Mutational analysis of a nanobody against ADP ribosylation factor like GTPase 16

The target was ADP ribosylation factor like GTPase 16 from Myotis myotis.

Target sequence: MGPIWPSYYGNCRSLLFMIDASNPTQLSAACAQLLGLLSAEPLAEAQVLILFNKTDLSCYMTVEEMKSLIRLPDIIACAKQNITVADISARTGTGLTQVLRWLQDTHGAG

Starting nanobody, numbered sequentially along the chain: QVQLVESGGGLVQAGGSLRLSCAASGSISKYLIIGWYRQAPGKQRELVAAIFIGGLLLYADSVKGRFTLSRDNAKNTVYLQMNSLKPEDTAVYYCNVQSYGSYWGQGTQVTVSS

The predicted pose of the binder on its target:
Amino acid sequence: MGPIWPSYYGNCRSLLFMIDASNPTQLSAACAQLLGLLSAEPLAEAQVLILFNKTDLSCYMTVEEMKSLIRLPDIIACAKQNITVADISARTGTGLTQVLRWLQDTHGAG
Amino acid sequence: QVQLVESGGGLVQAGGSLRLSCAASGSISKYLIIGWYRQAPGKQRELVAAIFIGGLLLYADSVKGRFTLSRDNAKNTVYLQMNSLKPEDTAVYYCNVQSYGSYWGQGTQVTVSS
Repeated sequence: MGPIWPSYYGNCRSLLFMIDASNPTQLSAACAQLLGLLSAEPLAEAQVLILFNKTDLSCYMTVEEMKSLIRLPDIIACAKQNITVADISARTGTGLTQVLRWLQDTHGAG
Repeated sequence: QVQLVESGGGLVQAGGSLRLSCAASGSISKYLIIGWYRQAPGKQRELVAAIFIGGLLLYADSVKGRFTLSRDNAKNTVYLQMNSLKPEDTAVYYCNVQSYGSYWGQGTQVTVSS
């Protein structure tokens, strides 16, 4: 099986990637998938939003520790894409103002 | 790959109502954000309403209290109920789904006469 999203290549002006901030055990797999997407040629000029979701749930690792562990600043600095990061809770609505702004900026700039 | 088809647009008097539908060719339950955007002539496309995967509903300030976004996952359809329509709501309305990438419908015209 090839990439998990070949059907999305033709519509890839924007890329939204969600990471479960309540479950650090999946972080390594999530990081590998993210790097694969950022390296995909059809996505090379996409506007990217990375979401750390479920920040309202308790966890033994903070979101800042997760970002450090995957070296997120280095990923952002080396990527061709313009990457925005938001820490959110889709359940409570925390952080979603930034997501709304990103959606408007990215999908409004036709 | 999903295809999106909008319907329900048309001409309506100010104060009237329309219900837009967006039929998807496949499952919509796994998209992270599903929503409606609109674009009036000469203006930038703007977000109208969106649903996050957890069910949270978000509305532009200009439509709060007048528009209601809903979905029917069994029918793979998203609805925008538009009440108390104003001439400034005149635009082409687009359905959008967002995950790793995004998909757009072709749009449906809504015209509100005074």

All structures and binding outcomes were computed, and none was tested by experiment.

Step 1. The model indicated that Leu32His, in CDR1, greatly weakened the interface relative to the starting design, the first reference. Leu32 had rested against target Leu16 and Met18, both on a strand. The variant had no reliable pose, but a polar imidazole was probably a poor match for these two hydrophobic side chains. Leu32 was retained.

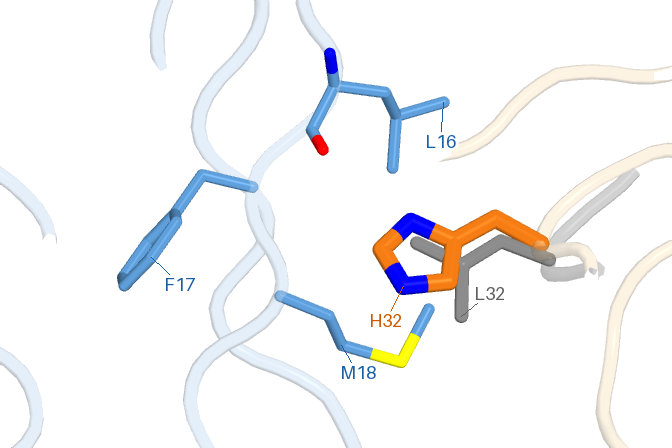
Leu32His laid onto the reference pose near target Leu16, Phe17 and Met18, with the old side chain gray, the new one orange and target residues blue. Dashes in these pictures mark polar contacts in a single prediction; a bond that most other predictions lack is treated as absent in the text.

Step 2. With the reference as the baseline, the CDR2 mutations Leu56Asn and Leu58Phe raised predicted affinity. Asn56 kept the leucine's contact with target Leu96 and added a hydrogen bond to the backbone of target Ala90, a loop residue. Leu58 had touched target Leu96 and Leu100, whereas Phe58 touched only the latter. Binder Tyr100 also gained a backbone hydrogen bond with target Leu16. The added bonds may explain the gain, although the two mutations could not be credited separately. Both were carried forward.

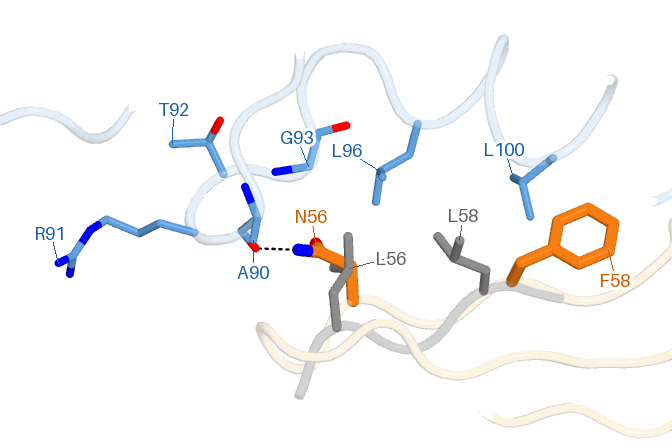
Leu56Asn and Leu58Phe with target Ala90, Gly93, Leu96 and Leu100.

Step 3. With Asn96His, at the base of CDR3, the nanobody was predicted to rank far below the reference. Binder Asn96 had only grazed target His107, and the variant could not be placed with confidence. So light a contact did not explain the loss, though the larger ring may have crowded its neighbors. The mutation was discarded.

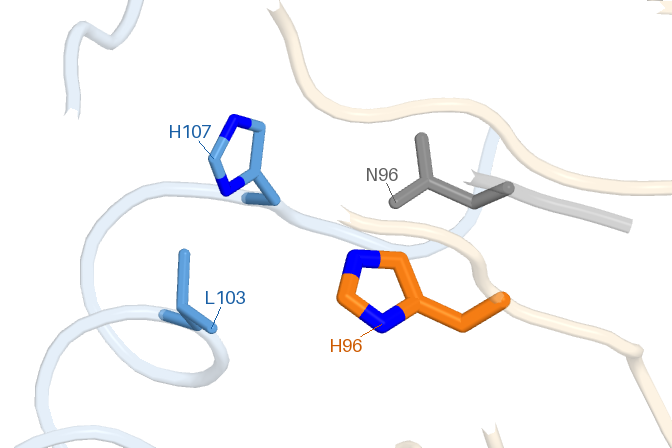
Asn96His with target Leu103 and His107.

Step 4. Upon mutation Tyr100Arg in CDR3, the complex was predicted to form much less readily. Binder Tyr100 had lain against target Leu15, Phe17 and Leu37 while its backbone paired with target Leu16. No dependable pose emerged for arginine, which would have brought a positive charge to a hydrophobic patch that appeared to suit an aromatic ring. Tyrosine stayed.

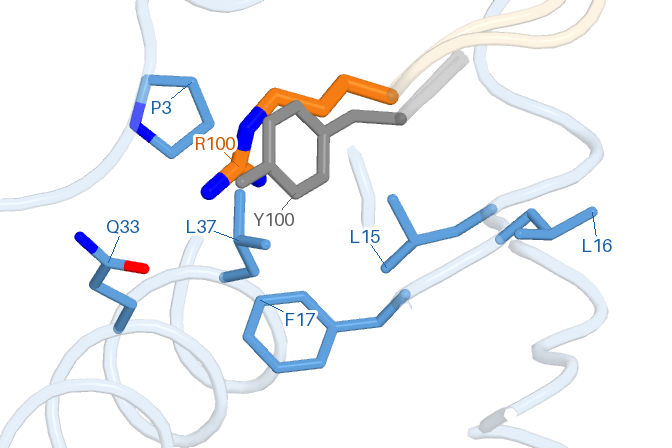
Tyr100Arg laid onto the reference pose near target Leu15, Leu16, Phe17, Gln33 and Leu37.

Step 5. The predicted effect of Phe58Tyr on binding was strongly negative. Phe58 had sat against target Leu100, on a helix, and the variant's position on the target was uncertain. Since tyrosine adds only a hydroxyl, that group may have lacked room or a hydrogen-bonding partner. Phe58 was kept.

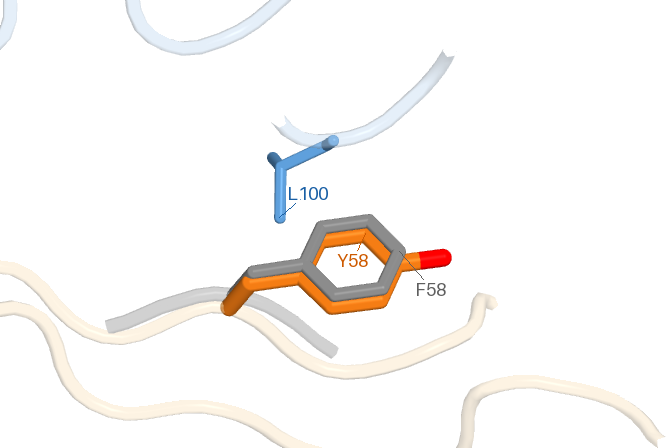
Phe58Tyr with target Leu100.

Step 6. Phe52Leu, in CDR2, pushed predicted binding sharply downward. Phe52 had contacted target Leu96 and Val99, and the variant gave no trustworthy pose. Leucine preserves hydrophobic character with less bulk, so this particular reference may have depended on the ring to hold its position. The contacts did not establish a cause, and the reference was unchanged.

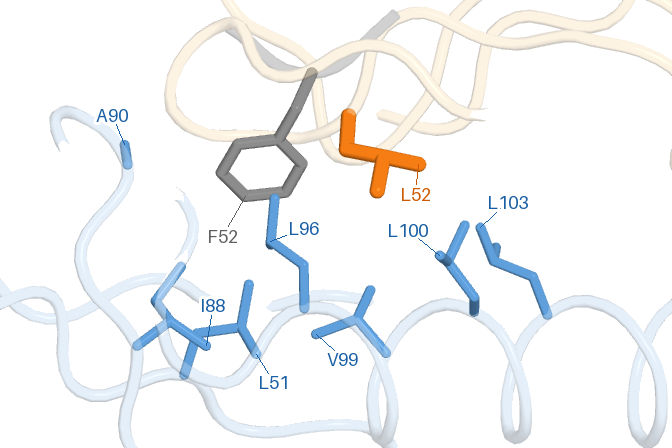
Phe52Leu laid onto the reference pose near target Leu96, Val99, Leu100 and Leu103.

Step 7. According to the model, Ser102Leu in CDR3 greatly weakened the interface. Ser102 had formed a backbone-to-backbone hydrogen bond with target Asn11, in a loop. Leucine could in principle make the same bond, yet the variant had no well-defined pose. Its bulky nonpolar side chain may have been hard to accommodate in these polar surroundings. Serine was retained.

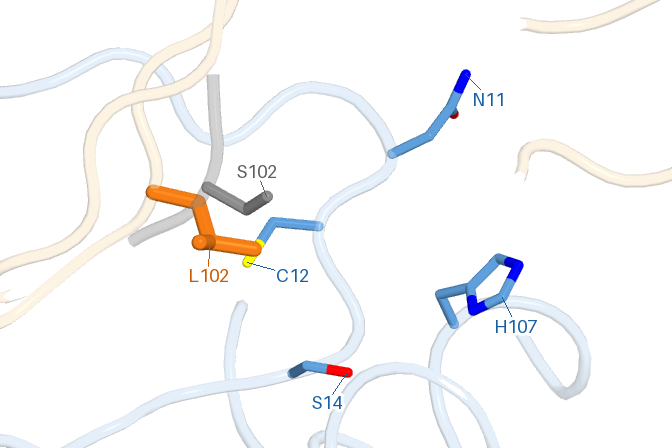
Ser102Leu with target Asn11, Cys12, Ser14 and His107.

Step 8. Relative to the reference, Gly101Val in CDR3 raised predicted affinity. Gly101 had brushed target Asn11, Ser14 and Leu15, and Val101 made similarly light contact with target Gly10, Asn11, Ser14 and Leu43. The clearer change was next door, where binder Tyr100 gained both packing and a hydrogen bond with target Gln33. Valine restricts the backbone far more than glycine and may have steadied the loop. This variant became the reference.

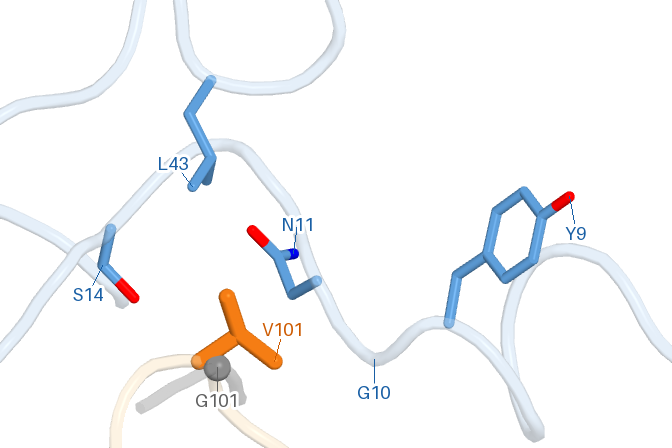
Gly101Val with target Gly10, Asn11, Ser14 and Leu43.

Step 9. With Phe52Trp, the nanobody was expected to rank far below the reference as a binder. Phe52 now lay against target Leu96, Val99 and Leu100. The tryptophan variant yielded no credible pose, possibly because the indole was too large for the space beside this helix. It was not adopted.

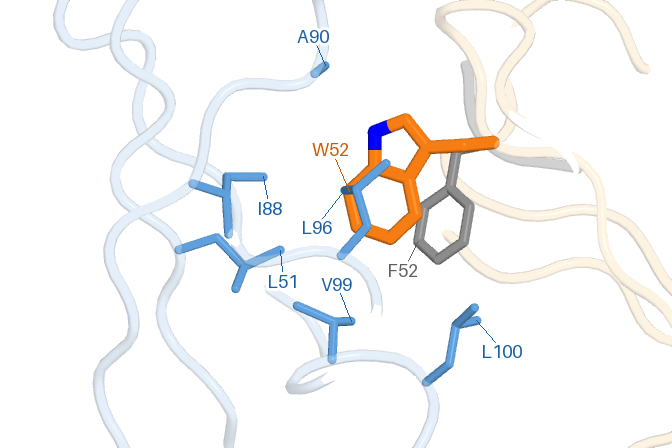
Phe52Trp with target Ile88, Ala90, Leu96, Val99 and Leu100.

Step 10. Upon mutation Tyr100Trp, the modelled complex formed about as readily as before. Trp100 kept the backbone bond with target Leu16 and the contact with target Leu37, but lost the tyrosine's contacts with target Phe17 and Gln33, including the hydrogen bond to the latter. Set beside the arginine result, this suggested that an uncharged aromatic ring mattered more than that bond. With no gain, Tyr100 remained.

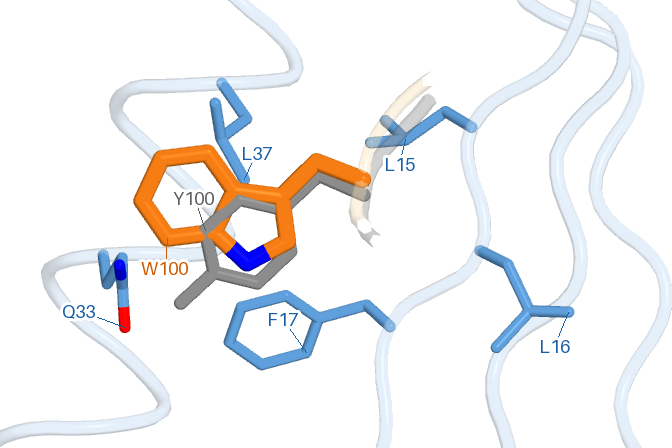
Tyr100Trp with target Leu16, Phe17, Gln33 and Leu37.

Step 11. The predicted effect of Phe52Leu, now made in the presence of Val101, was positive. Leu52 kept the contacts with target Leu96 and Leu100 and gave up target Val99. In the binder's framework, Arg45 gained packing against target Gly108 and Gly110, and Trp104 against target Asn11, while binder Ser102 lost a hydrogen bond to target His107. Only Val101 distinguished this variant from that of step 6. A steadier CDR3 may have let the smaller side chain settle in and bring the framework closer. Leu52 was carried forward.

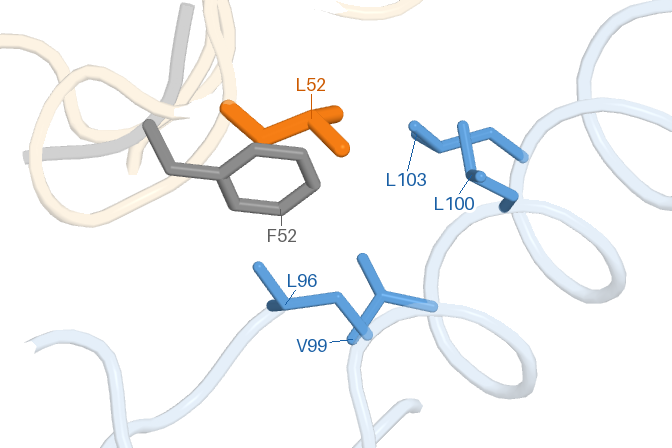
Phe52Leu with target Leu96, Val99, Leu100 and Leu103.

Step 12. Leu52Ala drove predicted binding steeply downward. Where leucine had engaged target Leu96 and Leu100, alanine scarcely reached the former, and the pose shifted. Binder Ile33 and Leu47 moved onto target Leu100, and binder Gln98 onto target Leu103. Binder Arg45 lost its hydrogen bond to the target His107 backbone and its packing on target Gly108 and Gly110. A methyl group was apparently too small to hold the nanobody in place, and Leu52 stayed.

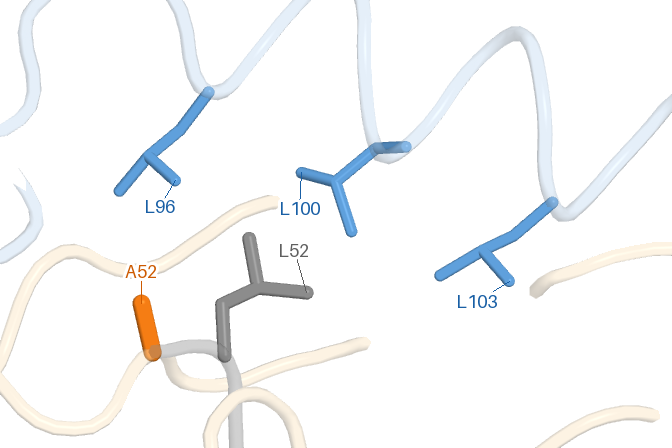
Leu52Ala with target Leu96, Leu100 and Leu103.

Step 13. In the model, Leu32Pro and Ser102Asp together greatly weakened the interface. Pro32 still touched target Met18. Asp102 kept the hydrogen bond that serine now made to target Ser14, but lost the backbone bond with target Asn11. The pose moved, and binder Ile33 gained target Leu16, while binder Arg45 lost its bond to target His107 and binder Trp104 left target Asn11. Either proline's constraint on CDR1 or the new charge in CDR3 could have been responsible. Neither was kept.

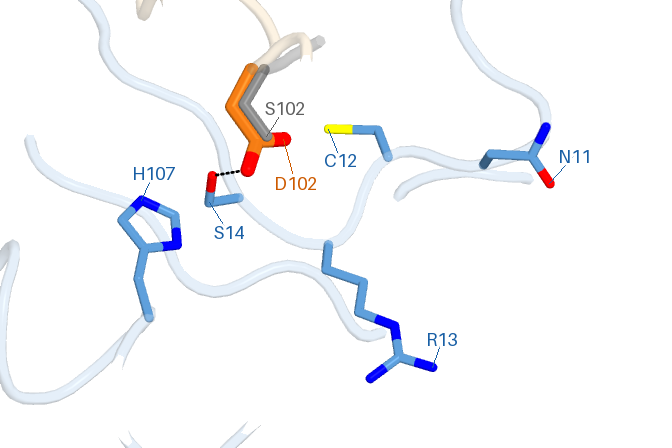
Ser102Asp with target Asn11, Arg13, Ser14 and His107.

Step 14. Against the reference baseline, Tyr103Gln in CDR3 lowered predicted affinity. Binder Tyr103 had rested on target Gly10, whereas glutamine made no stable contact. Binder Arg45, Tyr100 and Trp104 also lost, respectively, packing on target Gly110, the hydrogen bond to target Gln33 and packing on target Asn11. A flat ring can lie close to the exposed backbone at a glycine, and this may have supported the surrounding interface. Tyrosine was retained.

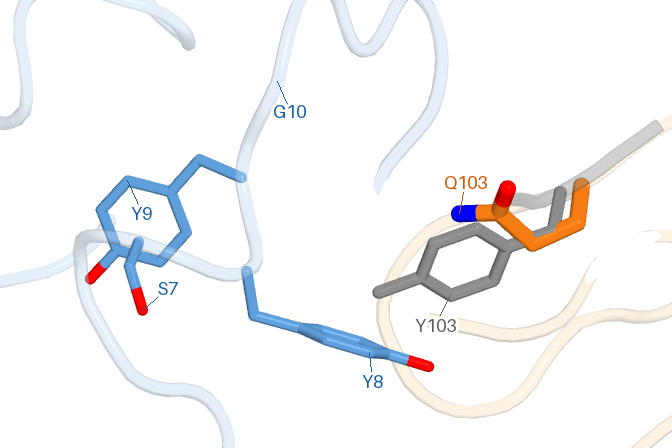
Tyr103Gln with target Tyr8, Tyr9 and Gly10.

Step 15. With Phe58Ile and Ser102Glu, the nanobody was predicted to rank well below the reference. Ile58 still contacted target Leu100. Glu102 exchanged serine's hydrogen bonds with target Asn11 and Ser14 for one to target His107. Binder Tyr37 lost its own bond to that histidine, suggesting competition. Binder Leu52 left target Leu100 and binder Trp104 left target Asn11, although binder Ile33 gained target Leu16. The loss could not be assigned to one mutation, and both were dropped.

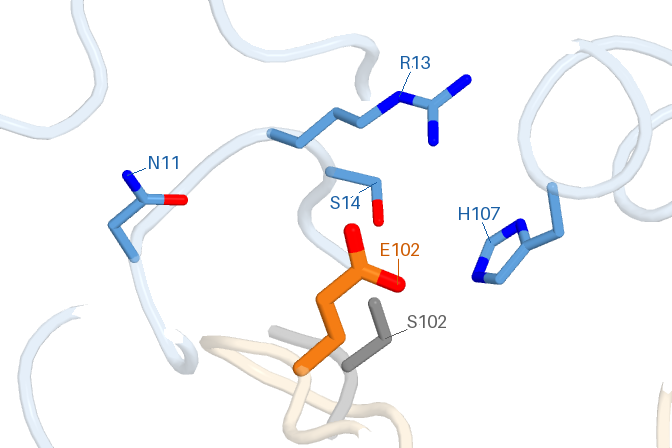
Ser102Glu with target Asn11, Arg13, Ser14 and His107.

Step 16. Upon mutation Leu52His, the complex was computed to form far less readily. Leu52 had been seated against target Leu96 and Leu100, and the variant had no reliable placement. As at binder position 32, histidine probably brought polar atoms to a surface with little to offer them. The reference stood.

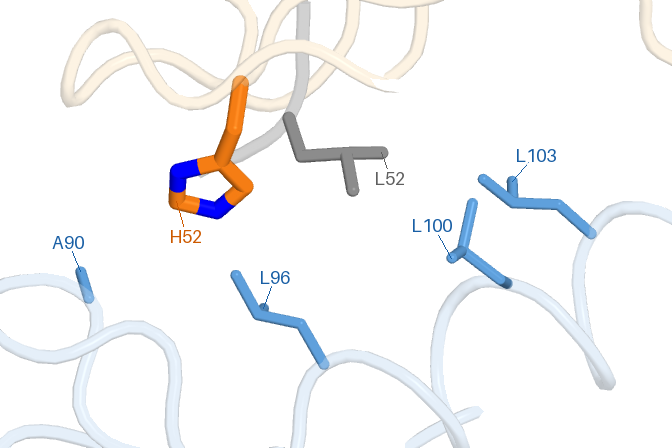
Leu52His laid onto the reference pose near target Ala90, Leu96, Leu100 and Leu103.

Step 17. The combined effect of Leu52Ala and Asn96Met on predicted binding was strongly negative. Ala52 again barely reached target Leu96, and the pose shifted. Binder Met96 packed against target Leu103, replacing asparagine's glancing contact with target His107. Binder Ile33 moved from target Leu103 to Leu100, and binder Tyr37 left target His107 for Gln104 and the Leu100 backbone. Leu52Ala alone had already caused a large loss, so methionine could be said only to have offered no rescue. Both were discarded.

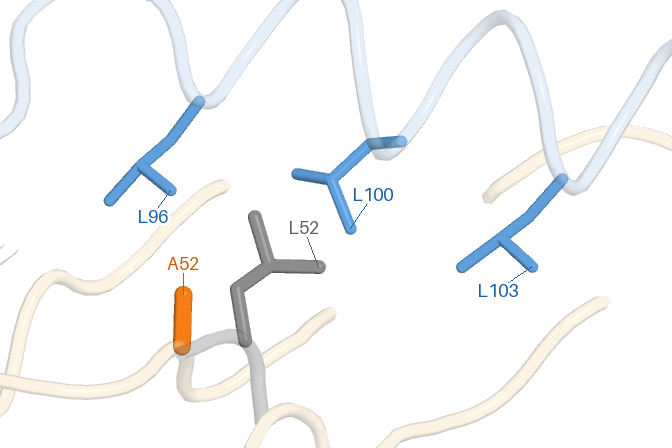
Leu52Ala with target Leu96, Leu100 and Leu103.

Step 18. Phe58Ile on its own sent predicted binding sharply downward. Phe58 had covered target Leu100, and the variant could not be positioned with confidence. This mutation may therefore have accounted for much of the loss in step 15. Since leucine and phenylalanine had both been accommodated here, shape seemed to matter as well as hydrophobicity, with isoleucine's branch near the backbone a possible obstacle. Phe58 remained.

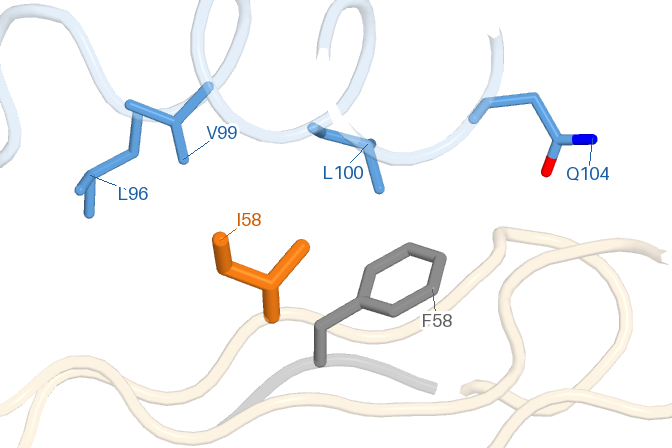
Phe58Ile with target Leu96, Val99, Leu100 and Gln104.

The best design was that of step 11, carrying Phe52Leu, Leu56Asn, Leu58Phe and Gly101Val. It was predicted to bind far better than the starting nanobody, with a confidently modelled interface.

Final sequence: QVQLVESGGGLVQAGGSLRLSCAASGSISKYLIIGWYRQAPGKQRELVAAILIGGNLFYADSVKGRFTLSRDNAKNTVYLQMNSLKPEDTAVYYCNVQSYVSYWGQGTQVTVSS

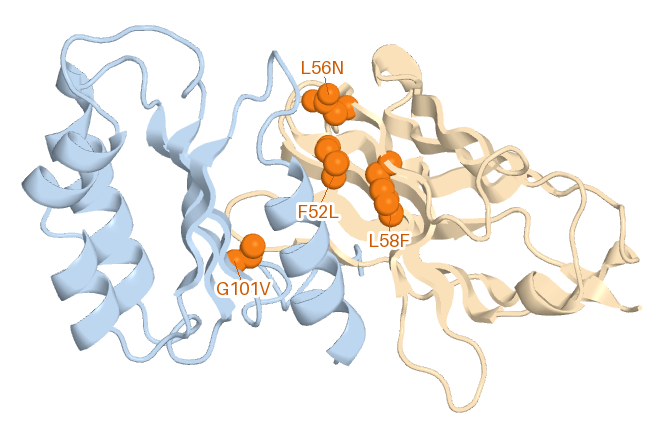
The whole final complex, with the target pale blue, the binder pale orange and the side chains that differ from the start shown as orange spheres.

Against the target helix bearing Leu96 and Leu100, the predictions favored closely fitted hydrophobic side chains. Binder position 52 did best with leucine, though only once Val101 was present, and alanine, histidine and tryptophan were all disfavored. Position 58 favored phenylalanine over tyrosine or isoleucine, alongside an Asn56 that bonded to the target Ala90 backbone. In CDR1, leucine was preferred to histidine at position 32, against target Met18.

In CDR3, the predictions favored an aromatic residue at position 100, next to target Leu37 and with its backbone paired to target Leu16. They also favored valine over glycine at 101, a small polar serine at 102 beside target Asn11 and Ser14, and tyrosine at 103 over target Gly10. Arginine at 100, leucine at 102, glutamine at 103 and histidine at 96 were changes to avoid. Acidic residues at 102 and proline at 32 fared poorly but were tested only in pairs.

Finally, binder Tyr37, Arg45, Gln98 and Trp104 surrounded target His107. None was mutated, but several weaker variants lost contacts there, so the predictions appeared to favor CDR changes that left this cluster intact.